# Reading a nanobody interface on a CopY family regulator

Our starting design is a nanobody of 124 residues, and the prediction finds no reliable way to seat it on its target, a CopY family transcriptional regulator.

Here is the target: MRRLGELEAEIMDRLWAWRRPTTVREIVDDINEHRPVAYTTVMTVASILYNKGWLLRAKEGRAWVYSPVRSREEYTAALMEDALGTSEDRSAALTHFVEQMGPEEVSALRKALRTAGRRTKA

And here is the starting nanobody: EVQLLESGGGEVQPGGSLRLSCAASGFTVSSYPMSWYRQAPGKQREWVSTINTMGFTLYAESVKGRFTISRDNAKNTLYLQMSSLRAEDTAVYYCARMDDTGTPSGSFKRSDVWGQGTLVTVKP

Predicted complex (target, then binder):
């Protein structure tokens, strides 16, 4: 199981928030408001994320622009799947997870389960 | 079963417009990144455009400003609106679904489900 590294997360967080084609320069400039980072370092990590299928990219003039392939929530779901996969007893893990939920989360889960049940059987 | 069916291709004069449709069955089109590709005779299949699950769009440089990808979730259909068509746009156009079997620790595959294609011919 593996989550995004620090710089990977910083890149993804911005792409998920900005919701527009974004250059490496734009990402670098925004990160540098908080901590120093080299352009080439961000470019390399963005290219790696693209090669792994986490990002889409296209040329705009001479620069690459990036966007995420999937939403933040889909990434969160993939992390949850990976975490669940480390359990010897997935049913028990799910039971504990559900027991921690508040009423609105339980309602959302019930709605999601109905939708998933229809899609799976259909 | 999971299927994609393209339609809307045809013959058009330079500068003309066409709208391609891709009807999806067996899955929800808004739950996956969806793409259009094209293949001219004797050439490799090339990427044209993608719409991600958040509705964000990207285009190949050669079609940007002329083509628009969109989807209609109620009809479970992907579209490619093509305008200002040129002879070099002549190709078989395919819609494709990006595989969602990837994990944070690995790579997502690019496309796992393809349609049969629809021919677009732009007269010289």
């Amino acid at each position: 199981m593996r989550r995004l590294g620090e710089l990977e997360a910083e890149i993804m967080d911005r792409l998920w928030a900005w919701r527009r084609p974004t250059t490496v320069r734009e990402i670098v400039d925004d990160i540098n408001e908080h901590r120093p980072v080299a352009y080439t370092t961000v470019m390399t990590v963005a290219s790696i994320l693209y090669n792994k299928g986490w990002l889409l990219r296209a040329k705009e003039g001479r620069a690459w622009v990036y966007s995420p392939v999937r939403s933040r929530e889909e990434y969160t779901a993939a992390l949850m799947e990976d975490a669940l996969g480390t359990s010897e007893d997935r049913s028990a893990a799910l039971t504990h997870f559900v027991e921690q939920m508040g009423p609105e989360e339980v309602s959302a889960l019930r709605k999601a389960l109905r939708t998933a049940g229809r899609r799976t059987k259909a | 079963e999971v299927q994609l069916l393209e339609s809307g291709g045809g013959e058009v004069q330079p500068g003309g417009s066409l709208r391609l449709s891709c009807a999806a069955s067996g899955f929800t089109v808004s739950s996956y990144p969806m793409s259009w590709y094209r293949q001219a005779p004797g050439k490799q299949r090339e990427w044209v455009s993608t719409i991600n699950t958040m509705g964000f769009t990207l285009y190949a440089e050669s079609v940007k400003g002329r083509f628009t990808i969109s989807r209609d979730n109620a009809k479970n259909t992907l579209y490619l609106q093509m305008s200002s068509l040129r002879a070099e746009d002549t190709a078989v156009y395919y819609c494709a679904r990006m595989d969602d079997t990837g994990t944070p620790s690995g790579s997502f595959k690019r496309s796992d489900v393809w349609g049969q294609g629809t021919l677009v011919t732009v007269k010289p």

Every structure and every effect on binding comes from a predictive model, with nothing measured in a laboratory. Residues are numbered sequentially along each chain, without an antibody numbering scheme. We build each design on the best one so far, the baseline, and compare the two.

## D100Q

We begin in the nanobody's CDR3, where D100Q is predicted to be about neutral for binding. The glutamine lies against target R70, with a backbone hydrogen bond between the two residues. The aspartate has no dependable contacts to compare, and we keep the starting design.

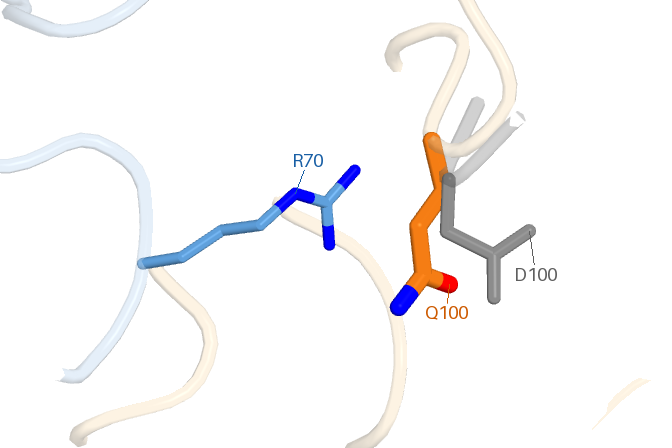
D100Q beside target R70, with the old side chain in gray, the new one in orange and the target in blue. Here and below, any dashes link polar atoms that lie close in one sampled model; the description keeps to bonds found in a majority of the models.

## T53Y

For T53Y, in CDR2, the computation gives weaker binding. A small hydroxyl side chain becomes a bulky aromatic one, but neither version is placed reliably, so contacts cannot tell us why. T53 stays.

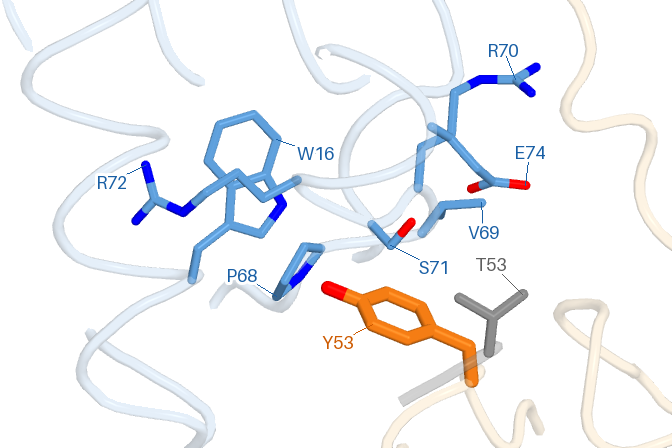
T53Y among target W16, P68, V69, R70, S71, R72 and E74.

## M54G

Our model estimates that M54G, next door in CDR2, diminishes binding. Glycine removes a hydrophobic side chain and loosens the backbone. Either could matter, though with both poses uncertain this is only an inference. We keep M54.

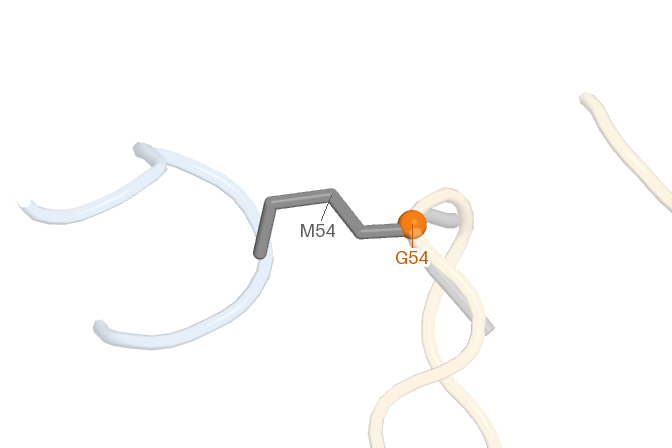
M54G, with the old binder laid onto the new pose and no target residue near enough to draw.

## F56I

The F56I variant's affinity is estimated to be far higher than the baseline's. We now have a credible pose, in which this CDR2 isoleucine rests against the target loop of R19, R20 and P21. Proline and the hydrocarbon stems of arginines offer a nonpolar surface, and a compact, branched side chain may fit there better than a broad ring. F56I becomes our baseline.

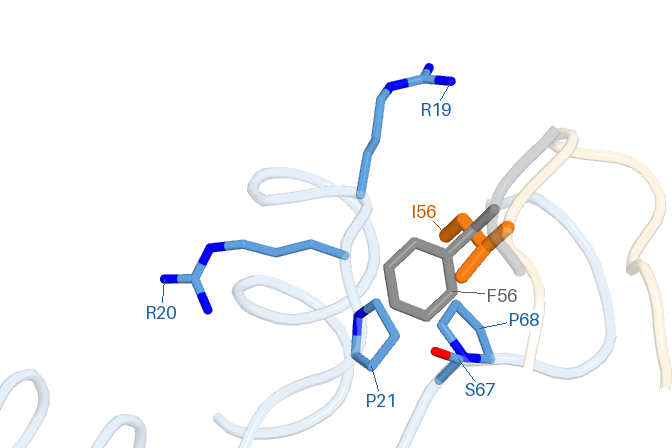
F56I with target R19, R20, P21, S67 and P68.

## D100L

Back in CDR3, D100L is predicted to be favorable for binding. In the baseline, the aspartate forms a salt bridge with target R70, whereas leucine only grazes target V69 and R70.

So why the gain? The pose shifts. Binder E61 meets target K59 and binder M98 meets target V69, while binder K64 leaves target E60. The benefit may lie in this reseating, since an exposed salt bridge often contributes little. We carry D100L forward.

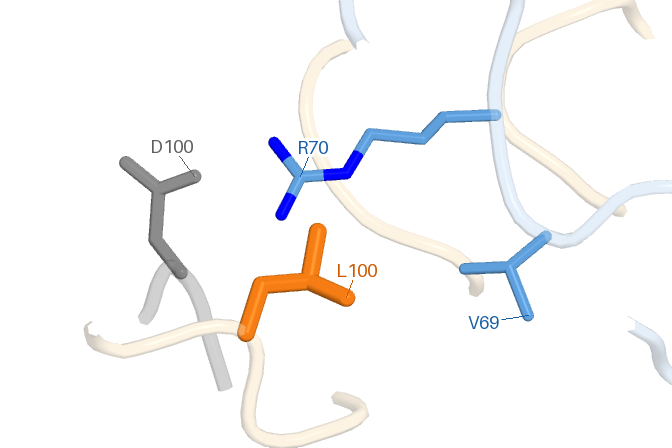
D100L next to target V69 and R70.

## L58I

For L58I, in CDR2, we compute weaker binding. Both isomers touch the same target residues: P21, L56, R57 and A58. Elsewhere, though, binder M54 loses target W16 and P68, and binder E61 loses target K59. Moving the branch closer to the backbone may nudge the neighboring contacts out of place. Leucine stays.

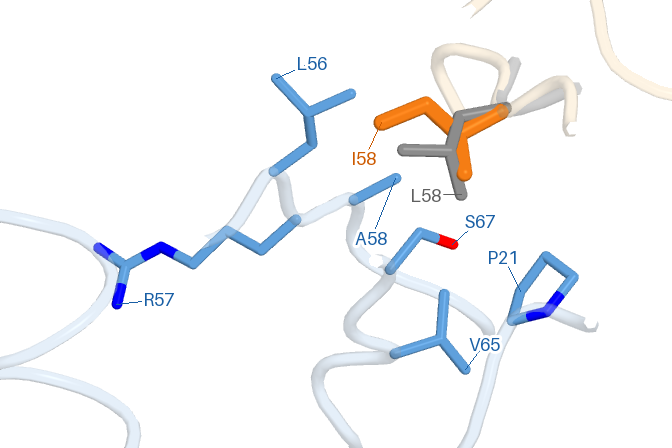
L58I against target P21, L56, R57, A58, V65 and S67.

## M54D

Our model estimates that M54D sharply diminishes binding. The baseline's methionine reaches across target W16, R19, P68, R70 and S71, and with aspartate the nanobody no longer has a trustworthy placement. You might expect those arginines to welcome an acid, but the site seems to favor a long nonpolar side chain. The baseline stands.

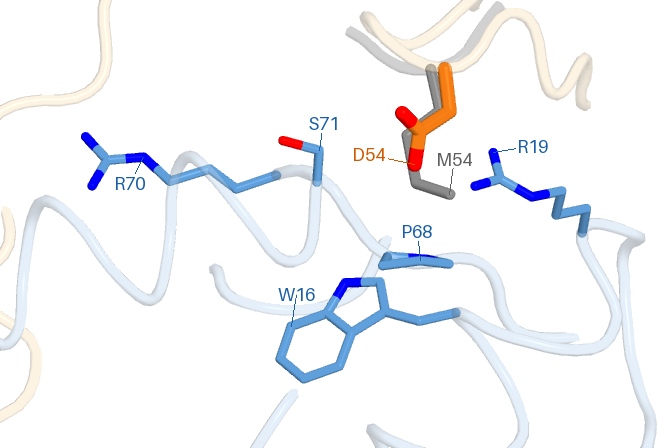
M54D with target W16, R19, P68, R70 and S71.

## T50Y

The affinity of the T50Y variant is estimated to be far below the baseline's. This CDR2 threonine only brushes target L56. Tyrosine presses against it and hydrogen bonds to target S67, and binder L100 gains contact with target V69.

Meanwhile, binder E61 loses its hold on target K59, E60 and the G61 backbone. The large ring plausibly props that edge of the interface open, so we retain threonine.

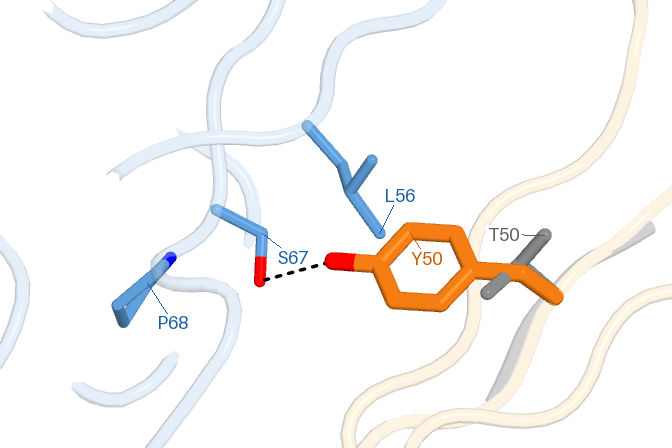
T50Y facing target L56, S67 and P68.

## M54S

M54S is predicted to be unfavorable for binding. Of methionine's broad contact, serine keeps just a light touch on target S71, and binder T53 loses target R70. Glycine, aspartate and serine all fall short here, which suggests that methionine's reach and hydrophobic surface matter. It stays.

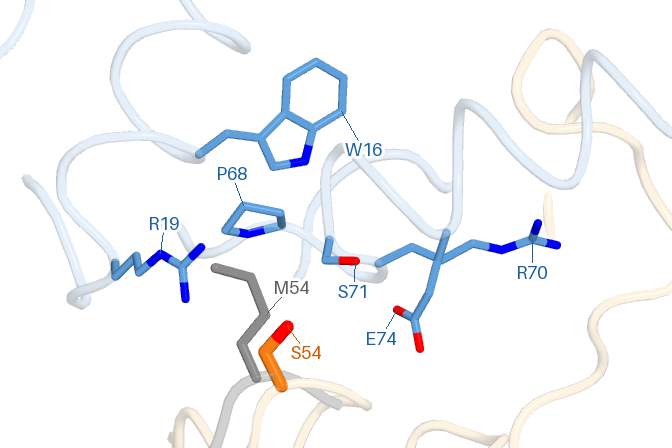
M54S among target W16, R19, P68, R70, S71 and E74.

## P33L + P104D

For P33L + P104D, the computed result is weaker binding. In CDR1, leucine keeps proline's contact with target V69 and adds target L56. In CDR3, aspartate trades a faint contact with target K52 for a salt bridge to target R2. However, binder T53 loses target R70, and binder E61 loses target K59 and E60. We cannot assign the cost to either mutation, and we keep neither.

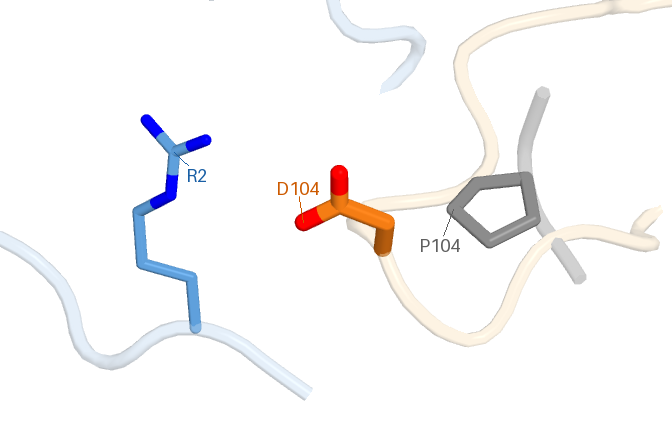
P104D near target R2, with the old binder laid onto the new pose.

## P33A + L100P

Our model estimates that P33A + L100P boosts binding. Direct contact actually thins: alanine only skims target V69, where proline sat snugly, and the new proline at 100 retains just leucine's light touch on target R70.

The gains appear in CDR2. Binder N52 settles against target V69, while binder T53 forms a backbone-to-backbone hydrogen bond with V69 and also bonds to the backbone of target S71. Perhaps the pair lets CDR2 sit closer, though we cannot separate their roles. Both enter the baseline.

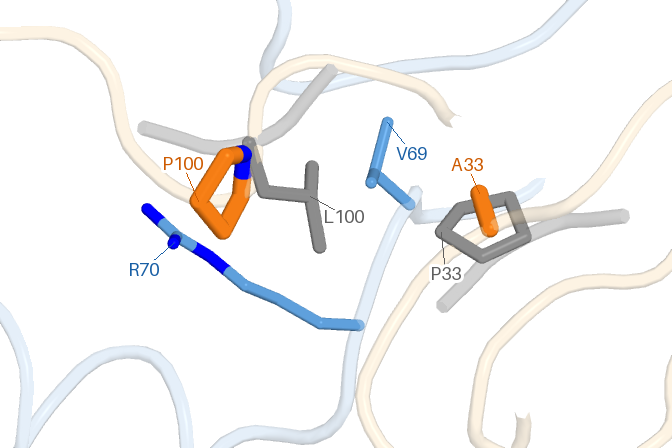
P33A + L100P with target V69 and R70.

## R110S

The R110S variant's estimated affinity is lower than the baseline's. This CDR3 arginine lies along target Y50 and hydrogen bonds to the backbone of target Y50 and L55. Serine makes no lasting contact. Binder T53 also loses its backbone bond to target V69, and binder M98 loses target G53 and V69. Serine is probably too short to anchor the loop, and we keep arginine.

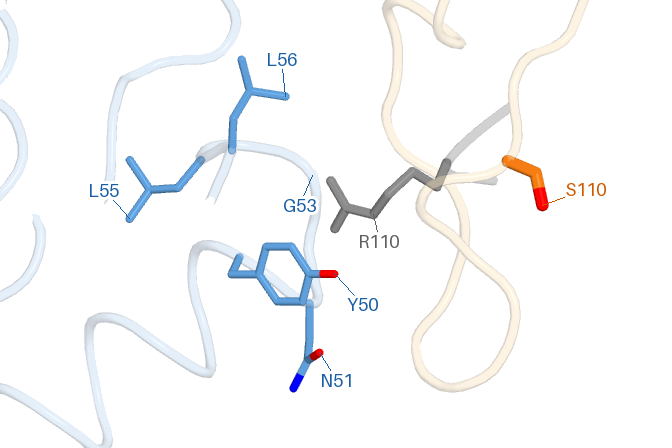
R110S opposite target Y50, N51, G53, L55 and L56.

## R110L

R110L is predicted to be unfavorable for binding. Leucine holds none of arginine's contacts steadily, binder E61 loses target K59 and E60, and binder M98 loses target G53. Taken with serine, this suggests that the position needs both length and hydrogen bond donors. R110 stays.

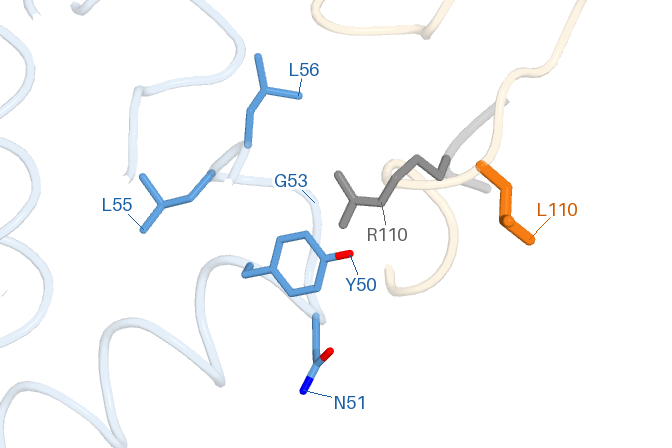
R110L opposite target Y50, N51, G53, L55 and L56.

## P104L

For P104L, we compute essentially unaltered binding. The CDR3 proline contacts target D82, and leucine instead contacts target A78, a helical turn away. One modest contact seems to replace another, and the baseline is unchanged.

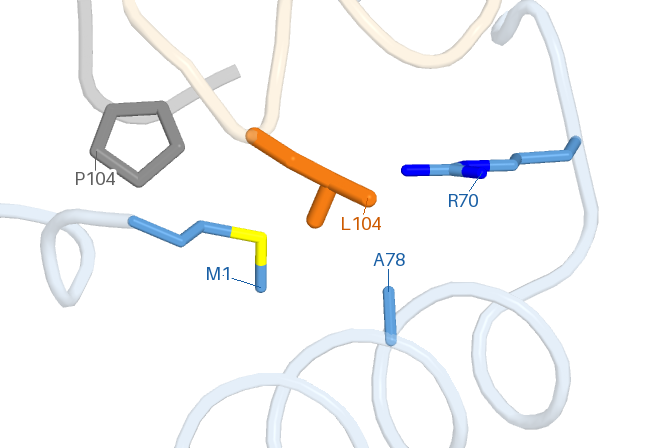
P104L with target M1, R70 and A78, the old binder laid onto the new pose.

## N52T + M98I

Our model estimates that N52T + M98I greatly diminishes binding. In CDR2, asparagine bonds to the backbone of target P68 and rests on target V69, while threonine merely grazes these and target L56. In CDR3, methionine spans target G53, L56 and V69, while isoleucine finds no stable partner. Binder T53 also loses its links to target V69, R70 and S71.

Both replacements branch near the backbone and have less reach, which may explain the loss, but neither is tested alone. We keep neither.

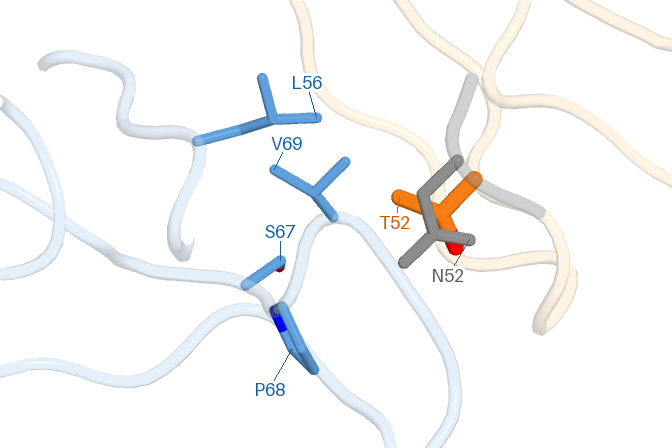
N52T beside target L56, S67, P68 and V69.

## F56I + P33A + D100P

The best design overall carries F56I + P33A + D100P, with position 100 arriving by way of leucine. It is predicted to bind far better than the start, through a confidently modelled interface.

Here is its sequence: EVQLLESGGGEVQPGGSLRLSCAASGFTVSSYAMSWYRQAPGKQREWVSTINTMGITLYAESVKGRFTISRDNAKNTLYLQMSSLRAEDTAVYYCARMDPTGTPSGSFKRSDVWGQGTLVTVKP

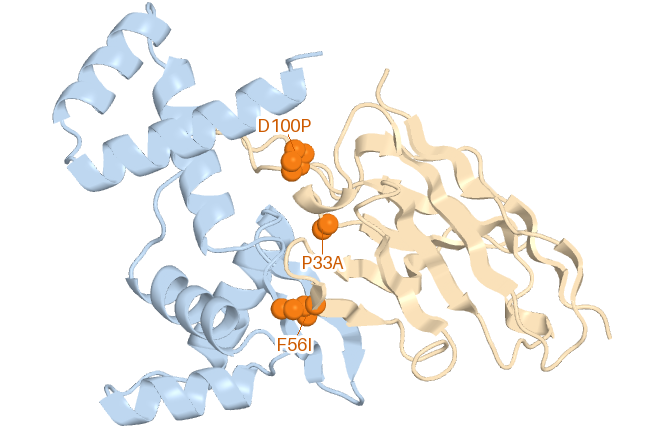
The final complex, with the target in pale blue, the binder in pale orange and side chains that differ from the start as orange spheres.

So what does this target want? The predictions favor an interface centered on CDR2. Its nonpolar side chains need particular shapes: a long methionine at 54 against target W16 and R19, a compact isoleucine at 56 against target R19 and P21, and leucine at 58 over the target strand from L56 to A58. Beside them, the binder's small polar N52 and T53 hydrogen bond to the backbone of the target's P68 to S71 stretch.

Around that center, the favored design places binder M98 over target G53, L56 and V69, and extends binder R110 to the backbone of target Y50 and L55. Framework residues E61 and K64 hold the edge around target K59 and E60. Alanine at binder position 33 and proline at 100 are favored together, despite touching little.

The predictions argue against aromatic bulk at binder positions 50, 53 and 56, short side chains at 54, and serine or leucine at 110. They also caution us against adding a local contact, even a salt bridge, when the rest of the interface loosens to accommodate it.